An arginine stands out on the target, a bacterial shikimate kinase: it sits on a helix and hydrogen-bonds to the loop backbone of a 78-residue minibinder.

Target: MKQSKKRTNEEAETTDPATSSRSGDASRTGRPAYQLARPVFFVGFMVAGKTSTARRLARTCGVASVDLDTFIERREGKTINQIFAEIGEDGFRAMETDVLRDFSQRDPLLISCGGGVVLRPENREILKSSGFVVYLKVTADQAFARVGDVSSRPLFRDLDTARKTIEGRLPMYEEVADVMVDTVGKNIPAVAREVRQALEREGVLWQQK

Starting binder: MLLIINALRDPKLAEKIQKALEEVLKDSGAGEIVVEASEDGEYVVVKFPGPTKEEKEDKKLTAEDIHKAAKVLEEIAR

That arginine is the target's R74. Every structure and effect on binding here is a computational prediction, not a measurement. Each trial makes substitutions in the incumbent, the best binder so far, and is compared with it.

## Trial 1

Q: Binder E42 forms a salt bridge with target R31, P49 grazes target R74, and helical I66 packs against target V66, F71 and F103. What is the verdict on E42->A/P49->Q/I66->L?

A: Detrimental, as predicted. The binder docks differently: Q49 hydrogen-bonds to the backbone of target K186, while A42 and L66 make no lasting contact. Losing the charge or reshaping the hydrophobic contact could be responsible.

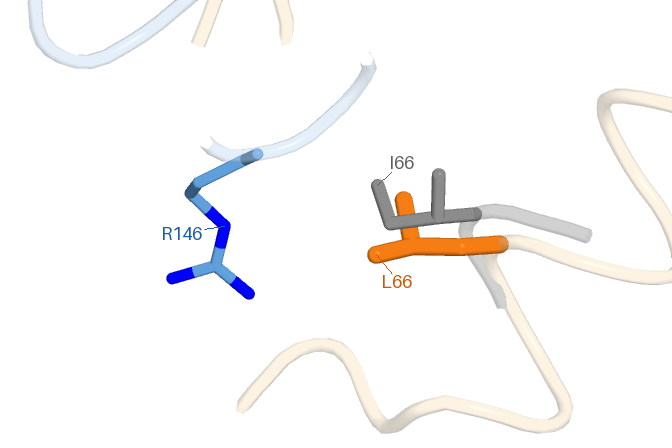
I66->L near target R146, with the old binder overlaid on the new pose (old side chain gray, new orange, target blue). Each close-up shows one of several predicted models, with close polar atoms joined by dashes; the text follows the consensus of the predictions, so the two can differ.

## Trial 2

Q: Binder L2 rests on target V66, A7 brushes target R31, and A30's backbone hydrogen-bonds to target R74. How does binding shift, if at all, with L2->S/A7->I/A30->Q?

A: Predicted binding shifts sharply downward, and no reliable pose emerges. Serine gives up leucine's hydrophobic surface, which may contribute.

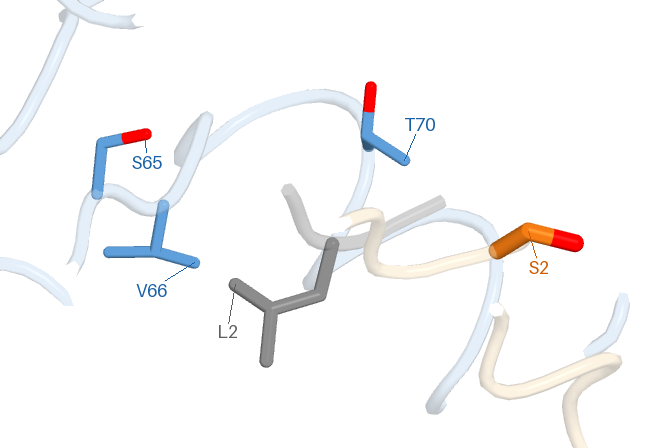
L2->S overlaid on the earlier pose, with target S65, V66 and T70.

## Trial 3

Q: In the binder's first strand, I5 lightly touches target A58, G62 and V63; helical E64 grazes target R106. Does I5->Y/E64->Y improve affinity?

A: No, predicted affinity drops steeply, and the placement is uncertain. Either aromatic ring may be too bulky for its position.

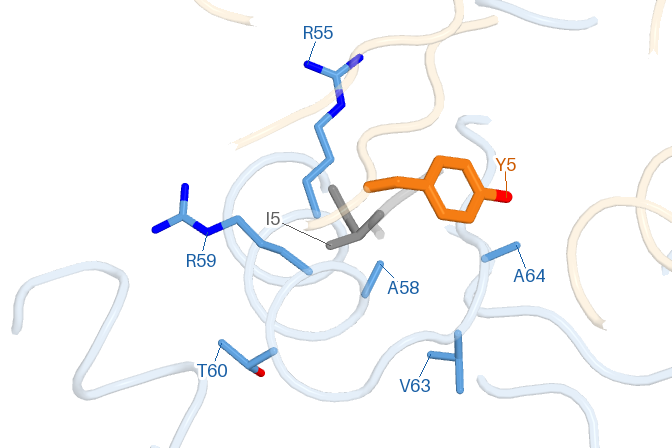
I5->Y overlaid on the earlier pose, with target R55, A58, R59 and V63.

## Trial 4

Q: Binder I5 again lies near target A58, P51 skims target R74, and K71 forms a salt bridge with target D107. Does I5->V/P51->I/K71->R make the binder bind better?

A: No, it is predicted to bind far worse, with no dependable pose. Two substitutions are conservative, so a loop loosened by losing proline is one possible cause.

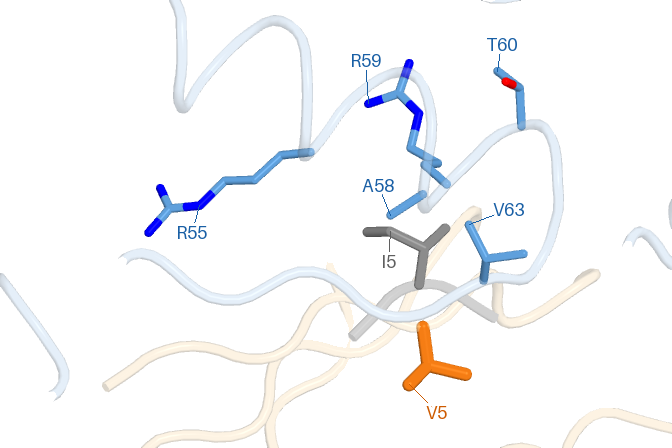
I5->V overlaid on the earlier pose, with target R55, A58 and V63.

## Trial 5

Q: Binder L3 pairs backbone to backbone with target strand residue S65, and I5 just reaches target A58, G62 and V63. What is the verdict on L3->S/I5->Y?

A: Strongly detrimental in the prediction, which finds no convincing pose. Both variants with Y5 fare badly, suggesting crowding, though serine also favors strands less than leucine does.

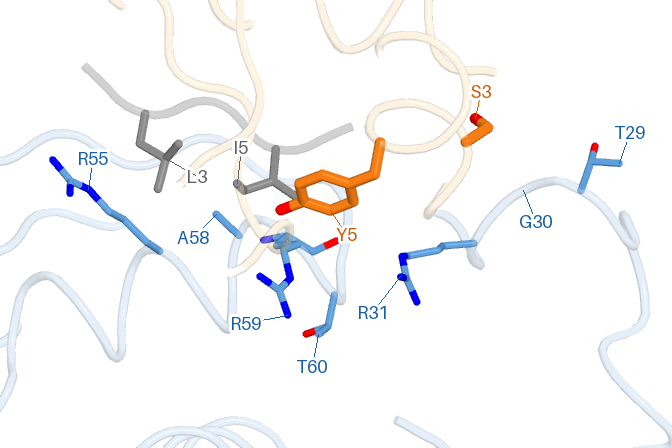
L3->S/I5->Y overlaid on the earlier pose, with target R31, R55, A58 and R59.

## Trial 6

Q: Binder K60 lies against target R75 and forms a salt bridge with target E76. L61 packs on target F71 and R74, and E74 grazes target G62 and A64. Which way does binding shift with K60->W/L61->W/E74->F?

A: Far downward, by prediction, with no trustworthy pose. Tryptophan cannot keep the salt bridge, and adjacent large rings may overfill this loop.

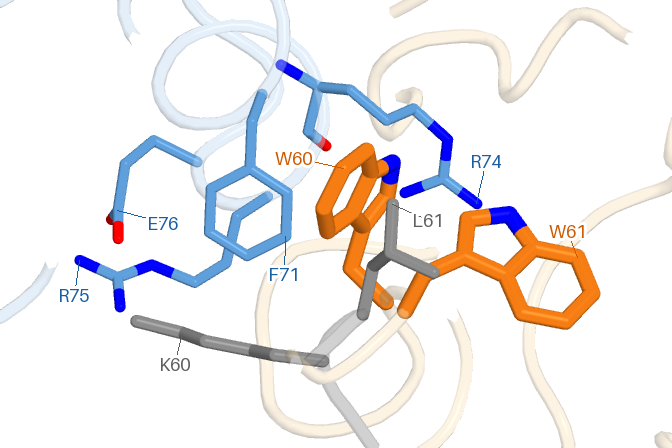
K60->W/L61->W overlaid on the earlier pose, with target F71, R74, R75 and E76.

## Trial 7

Q: Binder E42 pairs with target R31, while E74, on the second helix, barely reaches target G62 and A64. Does E42->D/E74->V improve affinity?

A: Yes, predicted affinity improves, and this becomes the incumbent. D42 loses the bridge and only brushes target R59, V74 grazes target G62, and binder L61 gains packing on target R75. Removing a charge beside small, uncharged target residues may help, but the contacts explain little.

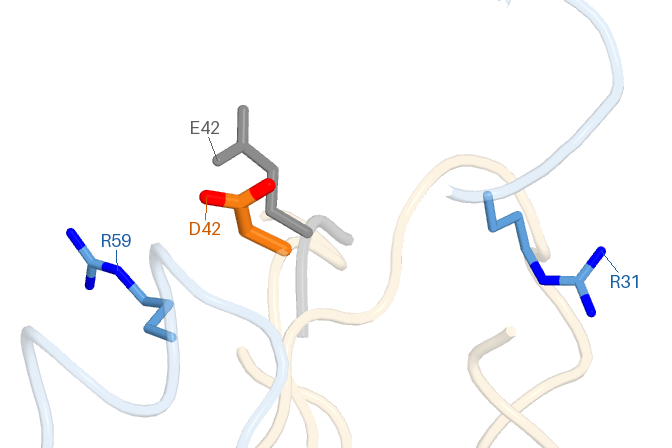
E42->D with target R31 and R59.

## Trial 8

Q: Binder D42 brushes target R59, L61 packs against target F71 and R75, and T62 skims target F71. Does D42->E/L61->W/T62->K make it bind better?

A: No, modelled binding is far worse. E42 and K62 keep the same faint contacts, but W61 only grazes leucine's partners. Binder A63 loses target R106, although P51 gains packing on target G77. Tryptophan probably fits poorly, consistent with trial 6.

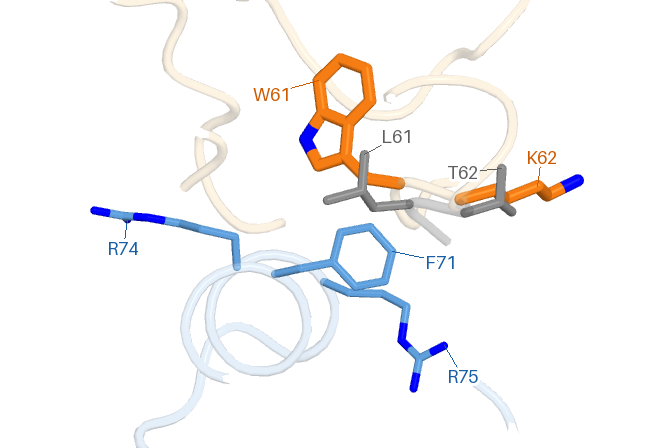
L61->W/T62->K with target F71, R74 and R75.

## Trial 9

Q: Binder D42 lightly touches target R59, and P51 target R74 and G77. Helical A63 nestles against target D102, F103 and R106. What is the verdict on D42->W/P51->F/A63->D?

A: Very detrimental, as computed, leaving no reliable pose. Aspartate beside target D102 and F103 risks repulsion and a buried charge, though either new ring could also be responsible.

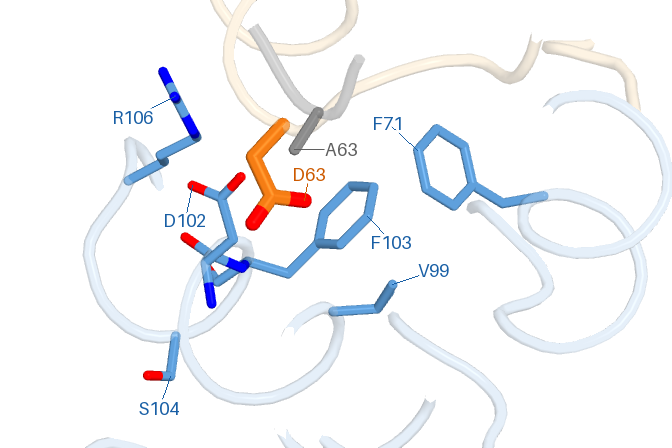
A63->D overlaid on the earlier pose, with target D102, F103 and R106.

## Trial 10

Q: Binder M1 rests on target R55, and loop residue F48 now only grazes target R74. How does binding shift with M1->T/F48->Y?

A: It is predicted to shift far downward. Yet T1 still packs on target R55, Y48 packs on target R74 and hydrogen-bonds to it through the backbone, and binder N6 gains a hydrogen bond and packing with target R31. These contacts do not explain the loss.

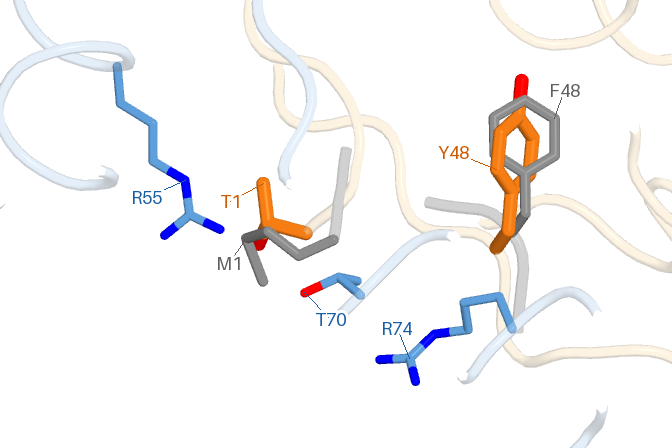
M1->T/F48->Y with target R55, T70 and R74.

## Trial 11

Q: Binder L2 shares a backbone hydrogen bond with target V66, and F48 skims target R74. Does L2->H/F48->I improve affinity?

A: No, expected affinity drops. H2 instead packs against and hydrogen-bonds to target R55, binder M1 settles on target V66, and I48 still skims target R74. As in trial 2, a more polar residue may be a poor replacement for L2.

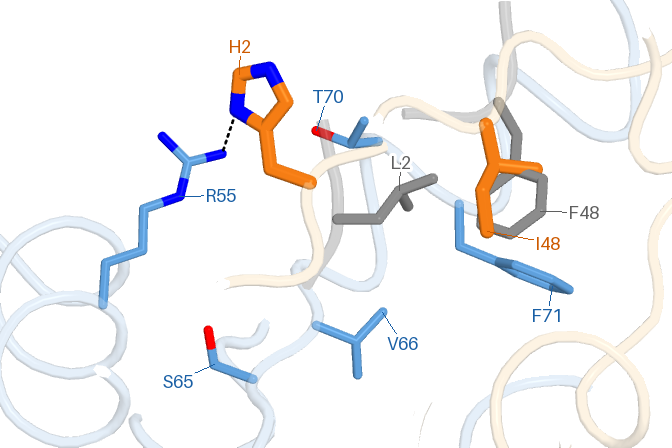
L2->H/F48->I with target R55, S65, V66 and F71.

## Trial 12

Q: Binder L3 pairs with the backbone of target S65, and I5 brushes target A58, R59, V63 and A64. Does L3->M/I5->V make it bind better?

A: No, predicted binding stays about the same, and the incumbent stands. M3 loses the pairing and V5 touches only lightly. Binder L2 gains packing on target R55 and binder D40 a salt bridge with target R59, perhaps compensating. Valine alone therefore seems unlikely to explain trial 4.

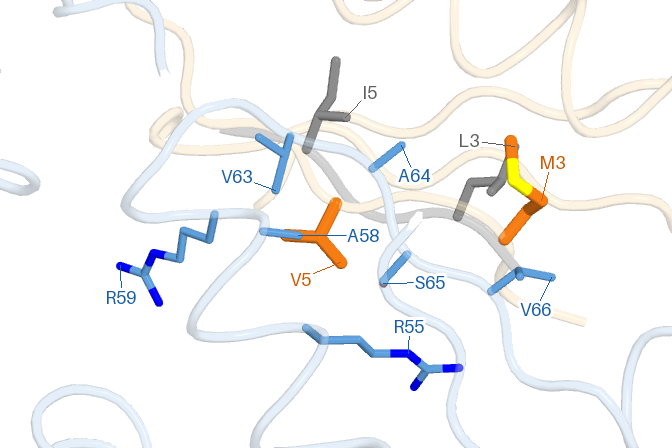
L3->M/I5->V with target R55, A58, V63 and S65.

## Trial 13

Q: Binder L3 still pairs with target S65, while helical V24 and loop residue K59 make no stable target contact. What is the verdict on L3->T/V24->L/K59->P?

A: Beneficial, as predicted, giving a new incumbent. The pose shifts, and T3 hydrogen-bonds to target R55; L24 and P59 remain out of contact. Binder L2, I5 and N6 gain packing on target R74, R55 and G62 respectively, while binder L61 loses target R75 and A63 loses target R106. Threonine offers a hydroxyl and, unlike serine, strand-favoring branching, but proline's loop stiffening could also contribute.

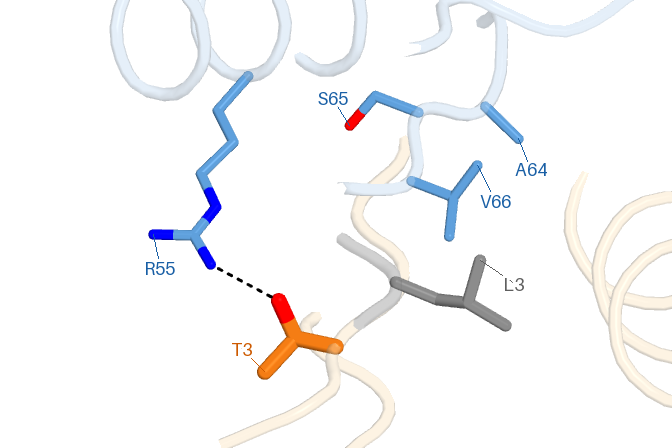
L3->T with target R55, A64, S65 and V66.

## Trial 14

Q: Binder I5 now packs against target R55 and A58. N6 rests on target G62 and hydrogen-bonds to the backbone of target V63. How does binding shift with I5->V/N6->G?

A: Predicted binding shifts upward, and this becomes the incumbent. V5 keeps target R55 and pairs with the backbone of target S65, while G6 only grazes target A58 and V63. Binder D42 gains a backbone hydrogen bond to target R31 and a salt bridge with target R59, and V74 packs on target V63. Smaller side chains may let the strands approach, though V5's mixed history suggests context matters.

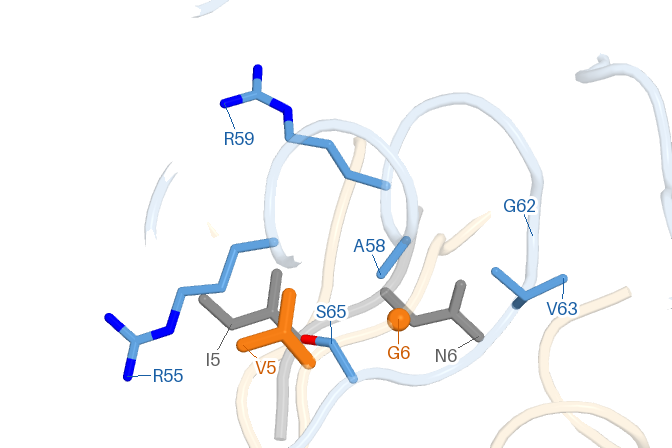
I5->V/N6->G with target R55, A58, V63 and S65.

## Trial 15

Q: Binder loop residue R9 brushes target R31, and D10 has no lasting contact. Does R9->H/D10->S improve affinity?

A: No, predicted affinity is about steady, so the incumbent stays. Neither new residue holds a contact, and binder P51 loses its packing on target G77. These two positions appear peripheral.

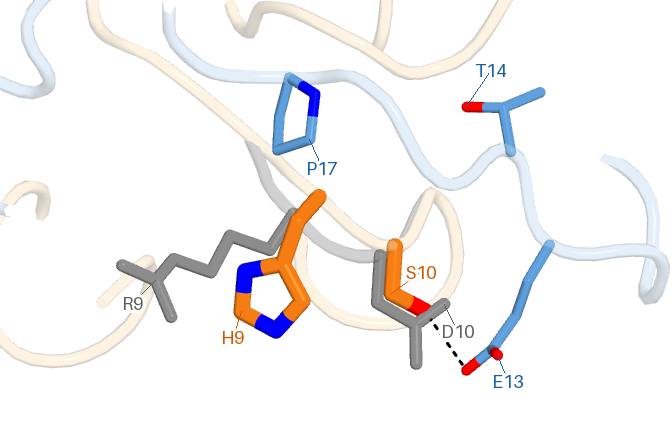
R9->H/D10->S near target E13, T14 and P17, with the old binder overlaid on the new pose.

## What the target favors

The best design comes from trial 14 and carries L3->T/I5->V/N6->G/V24->L/E42->D/K59->P/E74->V. It is predicted to bind far better than the start, with a confidently modelled interface.

Final binder: MLTIVGALRDPKLAEKIQKALEELLKDSGAGEIVVEASEDGDYVVVKFPGPTKEEKEDPKLTAEDIHKAAKVLVEIAR

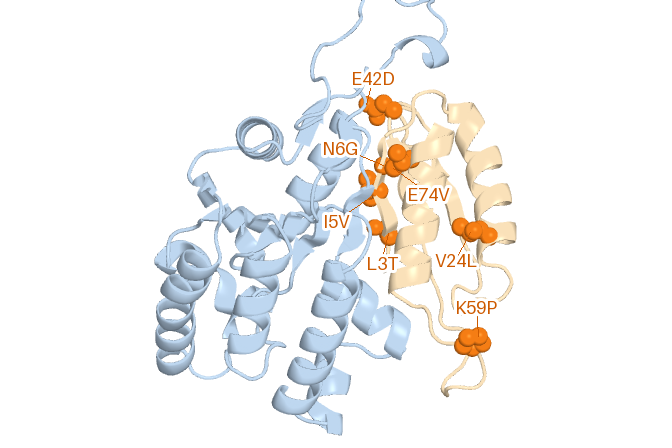
The final complex, target pale blue and binder pale orange, with substituted side chains as orange spheres.

The predictions favor hydrophobic residues around target F71 and F103, supplied by binder L2, L61, I66 and a small A63, with H67 also packing on target F103. Target R74 takes backbone hydrogen bonds from binder G29, A30, F48 and G50.

The binder's first strand does best with compact residues: T3 bonding to target R55, V5 pairing with target S65, and glycine beside it. Charges are complementary, with binder D42 meeting target R31 and R59, and binder K60 meeting target E76.

The predictions disfavor variants with aromatic bulk at binder positions 5 or 61, polar residues at 2, an acid at 63, or replacements for F48 or P51. No substitution is tested alone, so each of these warnings is an inference.